The target is sporulation protein YqfC from Eubacteriales.

Target sequence: MAIKAARAVELPIDFVAGMVHLDFSGNREVVVEGCRGVLEYDENIVCIDTGKMKVRFLGRDLAIRNYIDKSITVSGFINSVEFLT

Starting antibody Fv, numbered sequentially along each chain: VH: EVQLVESGGGLVQPGGSLRLSCEASEITTLPHFDNWVRQAPGKGLEWVSIIHFDGKINYADSVKGRFTISRDNSKNTMYLQMNSLRAEDTAVYYCARRLLLQPIEFWGQGTLVTVSS VL: QSVLTQPPSVSAAPGQKVTISCSGSSSNIGRYSVSWYQQLPGTAPKLLIYDNDERPSGIPDRFSGSKSGTSATLGITGLQTGDEADYYCGTYDSSLNGWVFGGGTKLTVL

A model of the two together, with the target as the first chain:
Amino acid sequence: MAIKAARAVELPIDFVAGMVHLDFSGNREVVVEGCRGVLEYDENIVCIDTGKMKVRFLGRDLAIRNYIDKSITVSGFINSVEFLT
Amino acid sequence: EVQLVESGGGLVQPGGSLRLSCEASEITTLPHFDNWVRQAPGKGLEWVSIIHFDGKINYADSVKGRFTISRDNSKNTMYLQMNSLRAEDTAVYYCARRLLLQPIEFWGQGTLVTVSS
Amino acid sequence: QSVLTQPPSVSAAPGQKVTISCSGSSSNIGRYSVSWYQQLPGTAPKLLIYDNDERPSGIPDRFSGSKSGTSATLGITGLQTGDEADYYCGTYDSSLNGWVFGGGTKLTVL
């Protein structure tokens, strides 16, 4: 029986389990799962450590709104996303 | 390394007031949680209050309405205004800082508050 | 009286193992991550375990944590005399809408 979860679902489970998961609502909100720390934080920059890579959001009025377990929500006007290794 | 230093403890009569300060040695913009935790002589730890990086505040039921936590980021200092003090508020008061998502937690040395006639 | 119940004391000889229990409820340990703190005599508490079973940098692996249901356990192996301290569990409690500590456990190393 195939492992269905890899479709975000169409990927091998090991590949999906090792990747950053970002869930955007337009450019106004992103949920980041698997967070291990916040490396930079102000109204223009939010940089998140996810273990395998860092994810930097650039924009304006950026803020962390929810922080439950290893999941955070970044809100504001997101102009760009950088993936840093 | 961040150091936290509490000050403002002392002897006060019941019904009196004191303001405690907690100064951090370094300024950080990283999201963090600042806490007051107290320990009565010979007793265990009791959480008192928290102020979040986003400004949310919460208090233990035992101090609600009497204590007010605040923060001045320009001075890198957190405060605890304690009013209507009671004998049971006698304790060493610690400040503690925890970074969001990171296993980094700093504690001060504590400041003694004695509430006695 | 503590929302989280710990034994008042435990003891063991150097080199031995000890466990310290922390019993809570569905409003705290059953829902939220548990932390453990070490308080050496005359000093401020120090974070020993976070996220139920993770160690901060600098904490040796002979300290371990686990959680099952509404209870948590701190394990210490290879006991040393320098481990004599008070140990506290802590977590968030949704009914109190705040943080809670256990009553503390005094560890004596014979």
């Amino acid at each position: 029986m195939a492992i269905k979860a890899a479709r975000a679902v169409e990927l091998p489970i090991d590949f999906v389990a090792g990747m950053v998961h970002l869930d955007f609502s337009g450019n106004r909100e992103v949920v980041v799962e698997g967070c291990r720390g916040v490396l930079e934080y102000d109204e223009n920059i939010v940089c998140i450590d996810t273990g395998k890579m860092k994810v930097r959001f650039l924009g304006r009025d950026l803020a962390i709104r929810n922080y439950i377990d290893k999941s955070i929500t970044v809100s504001g006007f997101i102009n760009s996303v950088e993936f840093l290794t | 390394e961040v150091q936290l230093v509490e000050s403002g403890g002392g002897l006060v009569q019941p019904g009196g007031s004191l303001r405690l300060s907690c100064e951090a040695s370094e300024i950080t913009t990283l999201p963090h949680f600042d806490n007051w935790v107290r320990q009565a002589p010979g007793k265990g730890l009791e959480w008192v209050s928290i102020i979040h990086f986003d400004g949310k505040i919460n208090y233990a039921d035992s101090v609600k309405g009497r204590f007010t936590i605040s923060r001045d980021n320009s001075k890198n200092t957190m405060y605890l205004q304690m009013n209507s003090l009671r004998a049971e508020d006698t304790a060493v008061y610690y400040c503690a800082r925890r970074l969001l998502l990171q296993p980094i937690e700093f504690w001060g040395q504590g400041t003694l508050v004695t509430v006695s006639s | 009286q503590s929302v989280l119940t710990q034994p008042p004391s435990v003891s063991a000889a150097p080199g031995q193992k000890v466990t310290i229990s922390c019993s809570g409820s569905s409003s705290n340990i059953g829902r939220y991550s548990v932390s453990w703190y070490q308080q050496l005599p005359g000093t401020a508490p120090k974070l020993l375990i976070y996220d139920n079973d993770e160690r901060p940098s600098g904490i040796p692996d002979r300290f371990s944590g686990s959680k099952s249901g509404t209870s948590a356990t701190l394990g210490i192996t290879g006991l040393q005399t320098g481990d004599e301290a008070d140990y506290y569990c802590g977590t968030y409690d949704s009914s109190l809408n705040g943080w809670v500590f256990g009553g503390g456990t005094k560890l004596t190393v014979l």

No experiment stands behind what follows: the structures and binding outcomes are all predictions.

## Candidate 1: heavy L30F + L100I

Introducing heavy L30F + L100I is predicted to lower binding sharply. In the starting design, heavy Leu30 in CDR-H1 rests against target Leu39 and Glu40, while heavy Leu100 in CDR-H3 meets target Val38, Ile64 and Tyr67. The variant cannot be placed reliably on the target, so we cannot tell whether the larger ring or the shifted branch is responsible. The starting design remains the current lead.

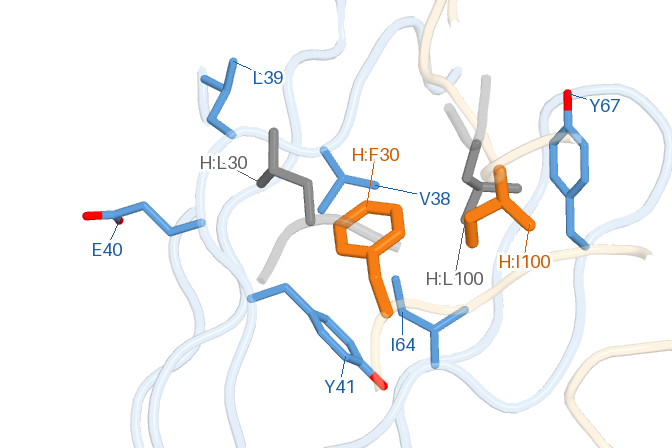
Heavy L30F and L100I near target Val38 to Tyr41, Ile64 and Tyr67, with old side chains gray, new ones orange and target residues blue. Each close-up shows one of several predicted models, with close polar atoms joined by dashes; some don't hold up in repeat predictions, and the text doesn't count them.

## Candidate 2: heavy T29S + P31L + F33L

The heavy T29S + P31L + F33L change in CDR-H1 seems to hurt predicted binding. The leucines keep their predecessors' partners, target Val38 and Tyr41 for heavy 31 and target Tyr67 for heavy 33, while heavy Ser29 finds no lasting contact. Nearby, heavy Leu30 leaves target Leu39 and Glu40, and heavy Asp54 loses its hydrogen bond to target Tyr67. Removing a rigid proline may reshape the loop, though that substitution is not isolated here.

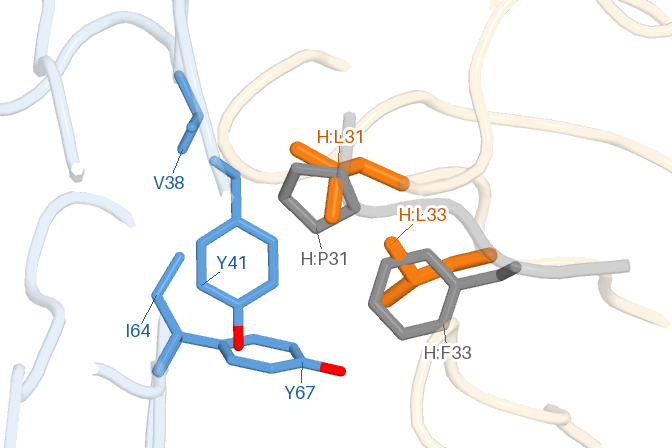
Heavy P31L and F33L with target Val38, Tyr41, Ile64 and Tyr67.

## Candidate 3: heavy T29S + L100I + L101F

Against the current lead, heavy T29S + L100I + L101F likely wins on predicted binding. Heavy Leu101 in CDR-H3 reaches only target Cys35 and Gly37, whereas phenylalanine also covers Arg36, Val38, Asp69, Lys70 and Ile72. Heavy Ser29 hydrogen bonds to the backbone of target Tyr41, a residue the threonine only grazes.

In exchange, heavy Ile100 gives up target Ile64, and heavy Gln102 loses target Gly37 and its hydrogen bond to the Val38 backbone. A broad ring spanning two stretches of the target is a plausible source of the gain, but the credit belongs to the set. All three substitutions go forward.

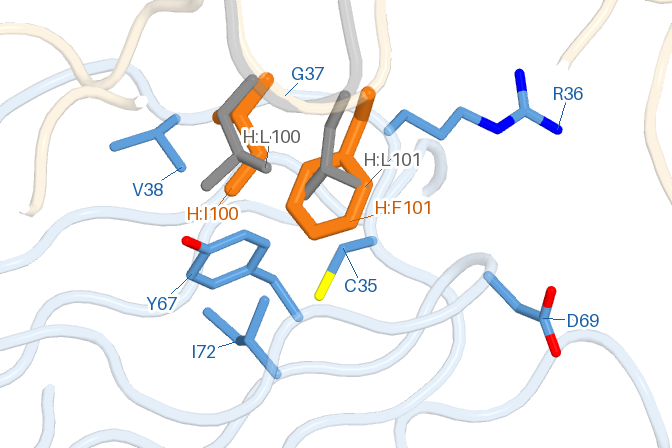
Heavy L100I and L101F with target Cys35 to Val38, Tyr67, Asp69 and Ile72.

## Candidate 4: light D51E

Bearing light D51E, the binder is predicted to hold the target with about unchanged strength. Light Asp51 in CDR-L2 forms a salt bridge with target Lys70, and glutamate forms the same one. A flexible lysine can presumably accommodate either length of acid. The current lead keeps its aspartate.

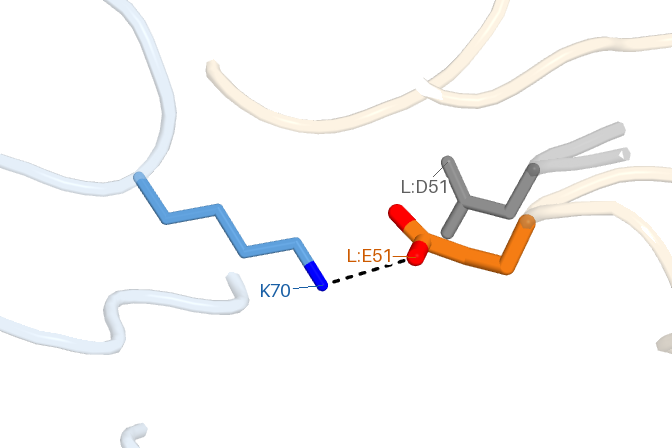
Light D51E with target Lys70.

## Candidate 5: light S33D

For light S33D, the affinity prediction is near parity. Light Ser33 in CDR-L1 has no stable partner, and aspartate gains a salt bridge to target Lys70. Meanwhile, heavy Phe53 slips off target Tyr41 and Ile64. That loss may offset the new bridge, or a lysine already paired with light Asp51 may have little more to offer. The substitution is not retained.

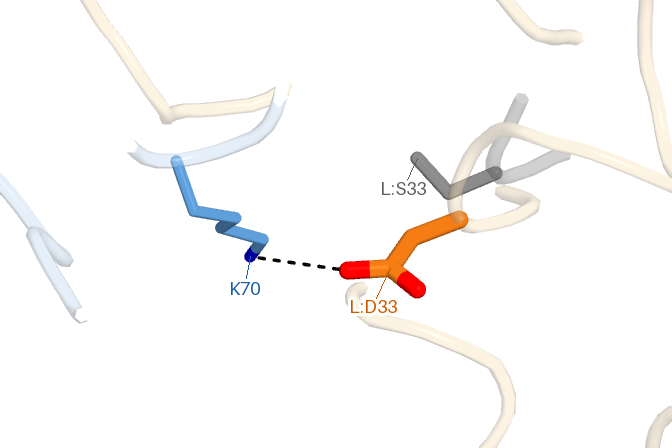
Light S33D with target Lys70.

## Candidate 6: heavy F101Y + light Y32L

Heavy F101Y + light Y32L renders the binder far less sticky in the prediction. Heavy Phe101 is closely surrounded by target residues, whereas light Tyr32 in CDR-L1 only brushes target Asp69. An added hydroxyl could be hard to accommodate at heavy 101, but there is no trustworthy model of this complex, and losing the light-chain ring could also matter. Both are dropped.

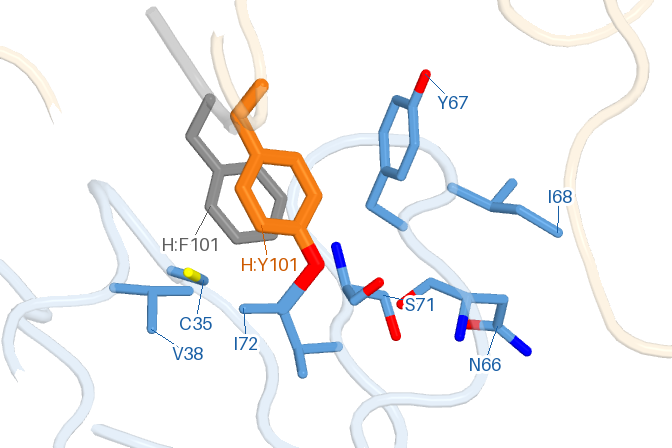
Heavy F101Y with target Cys35, Val38, Asn66 to Ile68, Ser71 and Ile72.

## Candidate 7: heavy K56R

Introducing heavy K56R is expected to lower binding. Heavy Lys56 in CDR-H2 scarcely reaches target Tyr67, while arginine lies against it and makes a hydrogen bond. Heavy His52, however, stops packing against that tyrosine. The arginine may disturb a better existing arrangement, although the contacts alone do not clearly explain the loss. Lysine stays.

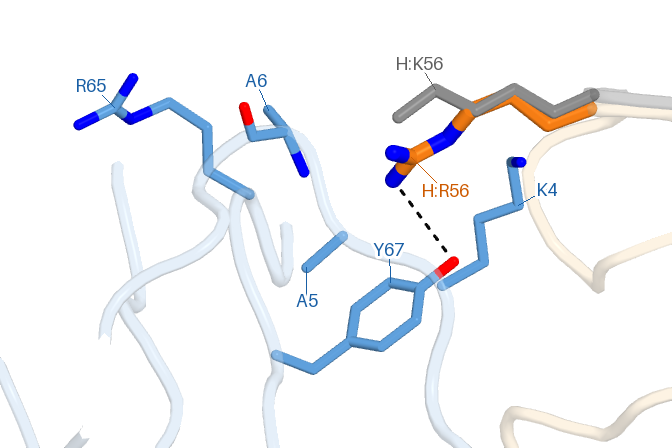
Heavy K56R, with the old binder laid onto the new pose, near target Lys4 to Ala6, Arg65 and Tyr67.

## Candidate 8: heavy F53Y

The heavy F53Y change appears to hurt computed binding badly. Heavy Phe53 in CDR-H2 nestles among target Tyr41, Ile64 and Tyr67. Tyrosine keeps Ile64 and hydrogen bonds to its backbone, but loses both aromatic partners. Target Tyr67 also loses its packing with heavy His52 and its contacts with heavy Asp54. Satisfying the hydroxyl probably displaces the ring and its neighbors, at a cost that a new hydrogen bond cannot repay. Phenylalanine stays.

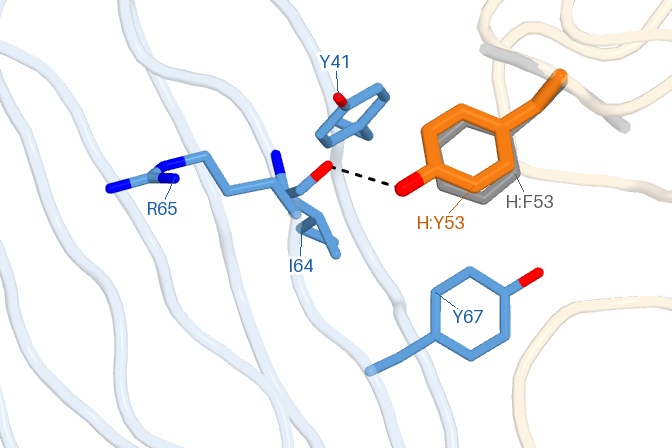
Heavy F53Y with target Tyr41, Ile64, Arg65 and Tyr67.

## Candidate 9: heavy L99G

Against the current lead, heavy L99G likely wins on modelled binding. Neither residue at this CDR-H3 position holds onto the target, so the effect looks indirect. Heavy Ile100 gains target Ile72, and heavy Phe101 gains target Tyr67 and Ile68, although light Asp51 loses its salt bridge to target Lys70. Glycine removes bulk and permits backbone angles that leucine disfavors, which may let its neighbors settle closer. It joins the current lead.

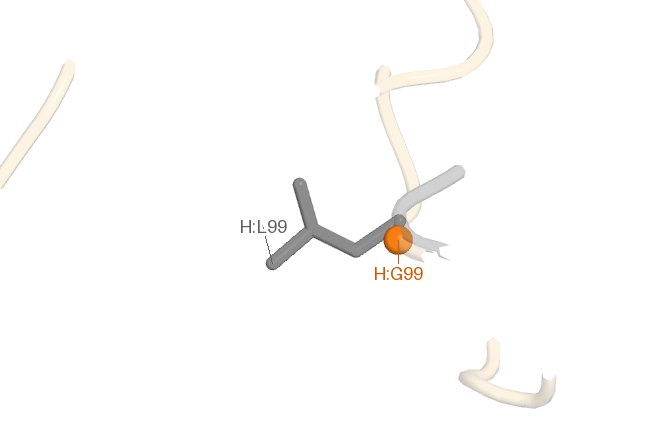
Heavy L99G, with no target residue close enough to be drawn.

## Candidate 10: light S33D + D51E

Bearing light S33D + D51E, the binder is predicted to bind more strongly. In the current lead, light Ser33 only skims target Lys70, and light Asp51 only skims target Arg36. Now light Asp33 forms a salt bridge with Lys70 and the longer light Glu51 forms one with Arg36, while heavy Phe101 comes off that arginine.

Each substitution was roughly neutral alone, when both addressed target Lys70. Giving each acid its own partner may explain the difference, but heavy Gly99 has also arrived since then, so we cannot separate the pairing from the new background. Both are carried forward.

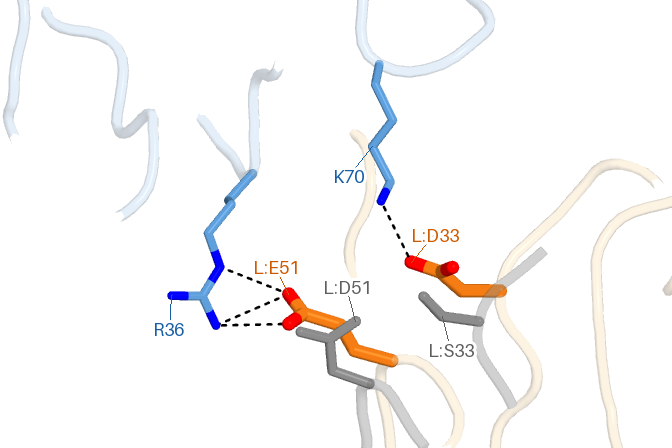
Light S33D and D51E with target Arg36 and Lys70.

## Candidate 11: heavy I100L

The heavy I100L variant comes out about level in predicted affinity. Heavy Ile100 by now touches target Val38, Ile64, Tyr67 and Ile72, and the restored leucine keeps only Val38 and Tyr67. Either aliphatic side chain apparently suffices in this setting, despite the lost contacts. The current lead retains isoleucine.

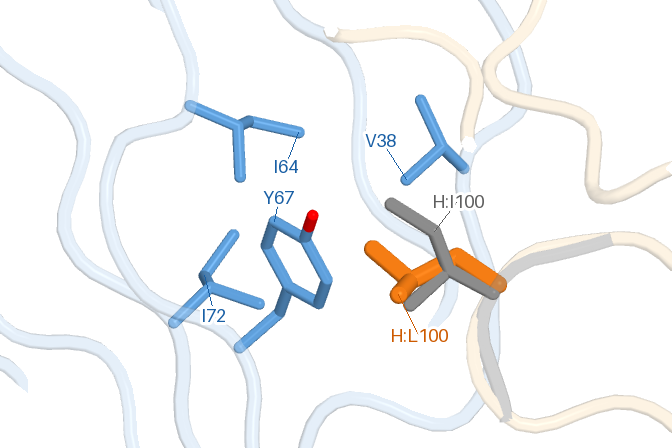
Heavy I100L with target Val38, Ile64, Tyr67 and Ile72.

## Candidate 12: heavy F53L + I100E

Heavy F53L + I100E leaves the modelled binder much less sticky toward the target. Heavy Phe53 and Ile100 share the hydrophobic surface around target Ile64 and Tyr67, and the variant yields no dependable bound structure. Leucine offers less surface than the ring, and burying a carboxylate among nonpolar groups is usually expensive. Either could account for the result, and neither is kept.

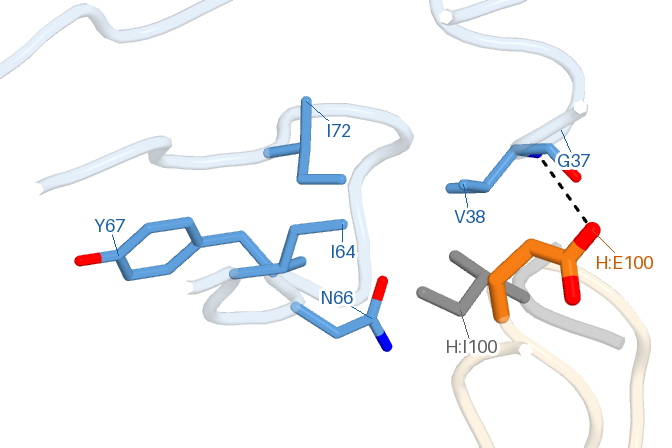
Heavy I100E with target Gly37, Val38, Ile64, Asn66, Tyr67 and Ile72.

## Candidate 13: light R31L + D33Q

Introducing light R31L + D33Q is predicted to weaken binding greatly. Light Arg31 in CDR-L1 forms a salt bridge with target Asp69, which leucine replaces with no lasting contact. Light Gln33 still reaches target Lys70, but with a hydrogen bond in place of the salt bridge. Removing both charge pairs is the likely cost, though their shares are unknown. The current lead is unchanged.

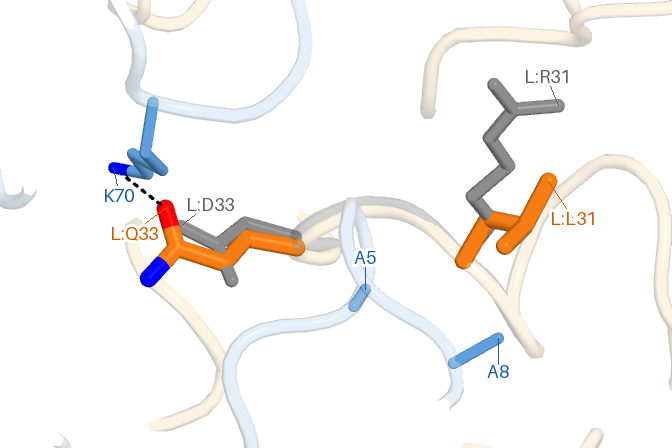
Light R31L and D33Q, with the old binder laid onto the new pose, near target Ala5, Ala8 and Lys70.

## Candidate 14: heavy P31L + K56N

The heavy P31L + K56N change seems to do severe harm to predicted binding. Heavy Leu31 keeps target Val38 and Tyr41, heavy Asn56 gains a hydrogen bond to target Tyr67, and heavy Ile100 trades target Ile64 for Gly37. But heavy Ser29 loses its bond to the target Tyr41 backbone, and heavy Leu30 loses target Glu40. As in candidate 2, neighboring contacts go when the proline does, suggesting that it shapes CDR-H1. Neither substitution is adopted.

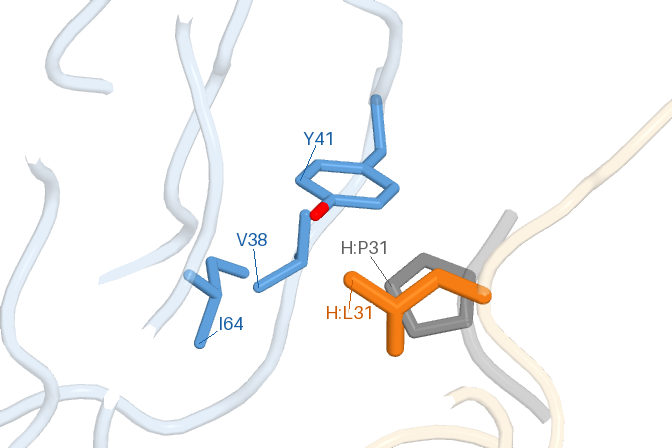
Heavy P31L with target Val38, Tyr41 and Ile64.

## Candidate 15: heavy L30M + heavy F53I + light E51Y

Against the current lead, heavy L30M + heavy F53I + light E51Y likely loses by a wide margin on computed binding. Heavy Met30 spreads onto target Val38 and Tyr41, while heavy Pro31 loses Val38. Heavy Ile53 retains only target Tyr67, whose hydrogen bonds with heavy His52 and Asp54 disappear. Light Tyr51 swaps the salt bridge to target Arg36 for packing and a backbone hydrogen bond, and light Glu54 takes over the charge pairing. Disruption around heavy 53 would echo candidate 8, but remains only one possible cause. All three are discarded.

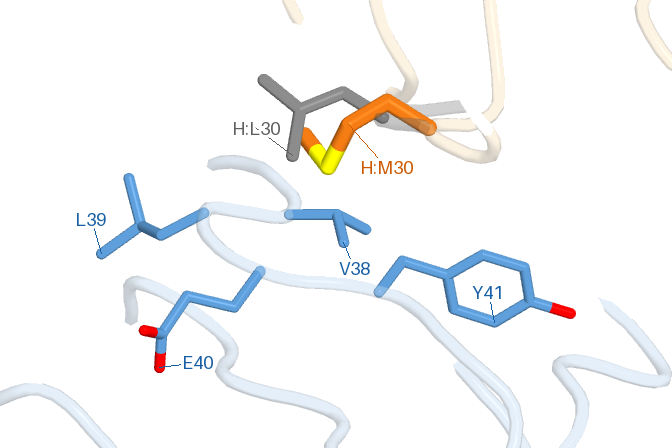
Heavy L30M with target Val38, Leu39, Glu40 and Tyr41.

## Candidate 16: light R31F + Y50A

With light R31F + Y50A, the binder is expected to bind about as strongly as before. Light Phe31 leans on target Asp69 in place of the salt bridge, and light Tyr32 gains a hydrogen bond to that aspartate, perhaps compensating. In the framework, light Ala50 gives up only a glancing contact with target Arg36. The charge at light 31 thus looks replaceable, but the current lead stands.

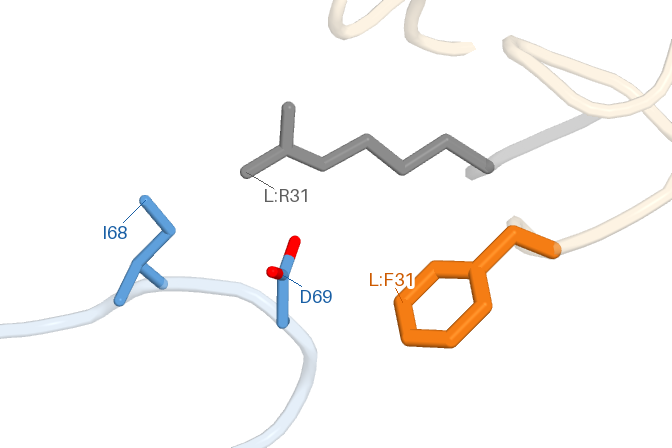
Light R31F with target Ile68 and Asp69.

## What this target wants from a binder

The best design is candidate 10, predicted to bind far better than the start. It carries heavy T29S + L99G + L100I + L101F and light S33D + D51E, and its interface is modelled with confidence.

Final sequence: VH: EVQLVESGGGLVQPGGSLRLSCEASEITSLPHFDNWVRQAPGKGLEWVSIIHFDGKINYADSVKGRFTISRDNSKNTMYLQMNSLRAEDTAVYYCARRGIFQPIEFWGQGTLVTVSS VL: QSVLTQPPSVSAAPGQKVTISCSGSSSNIGRYDVSWYQQLPGTAPKLLIYENDERPSGIPDRFSGSKSGTSATLGITGLQTGDEADYYCGTYDSSLNGWVFGGGTKLTVL

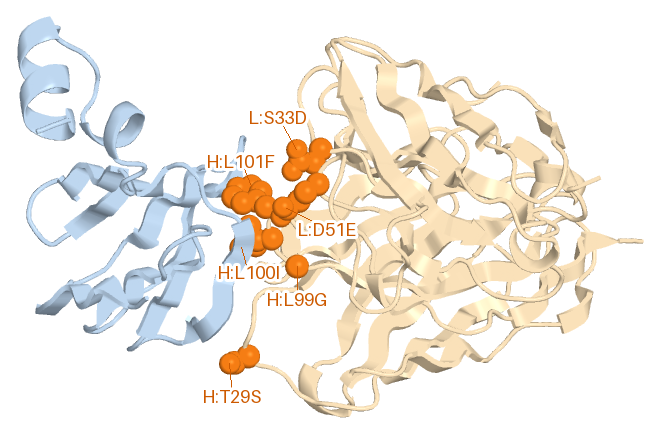
The whole final complex, with the target pale blue, the binder pale orange and side chains that differ from the start as orange spheres.

The predictions favor a hydrophobic center over target Val38, Tyr41, Ile64, Tyr67 and Ile72, supplied by phenylalanine at heavy 53 and 101 and isoleucine or leucine at heavy 100. Glycine at heavy 99 seems to help CDR-H3 settle there. Target Tyr67 is the hub, also held by heavy Phe33 and by hydrogen bonds from heavy His52 and Asp54. Along target Val38 to Tyr41, the favored arrangement has heavy Ser29 bonding to the backbone, with heavy Leu30 and Pro31 providing the packing.

On the light chain, the predictions favor an acid for each basic partner: light Asp33 for target Lys70 and light Glu51 for target Arg36. Target Asp69 accepts either light Arg31 or a combination of aromatic packing and a nearby hydrogen bond.

They argue most directly against tyrosine at heavy 53 and arginine at heavy 56. From combined substitutions only, they also discourage aliphatic residues at heavy 53, an acid at heavy 100, tyrosine at heavy 101, replacing heavy Leu30 or Pro31, and neutralizing light 31 and 33 together. Above all, they disfavor adding a hydrogen bond at the expense of the packing around target Tyr67.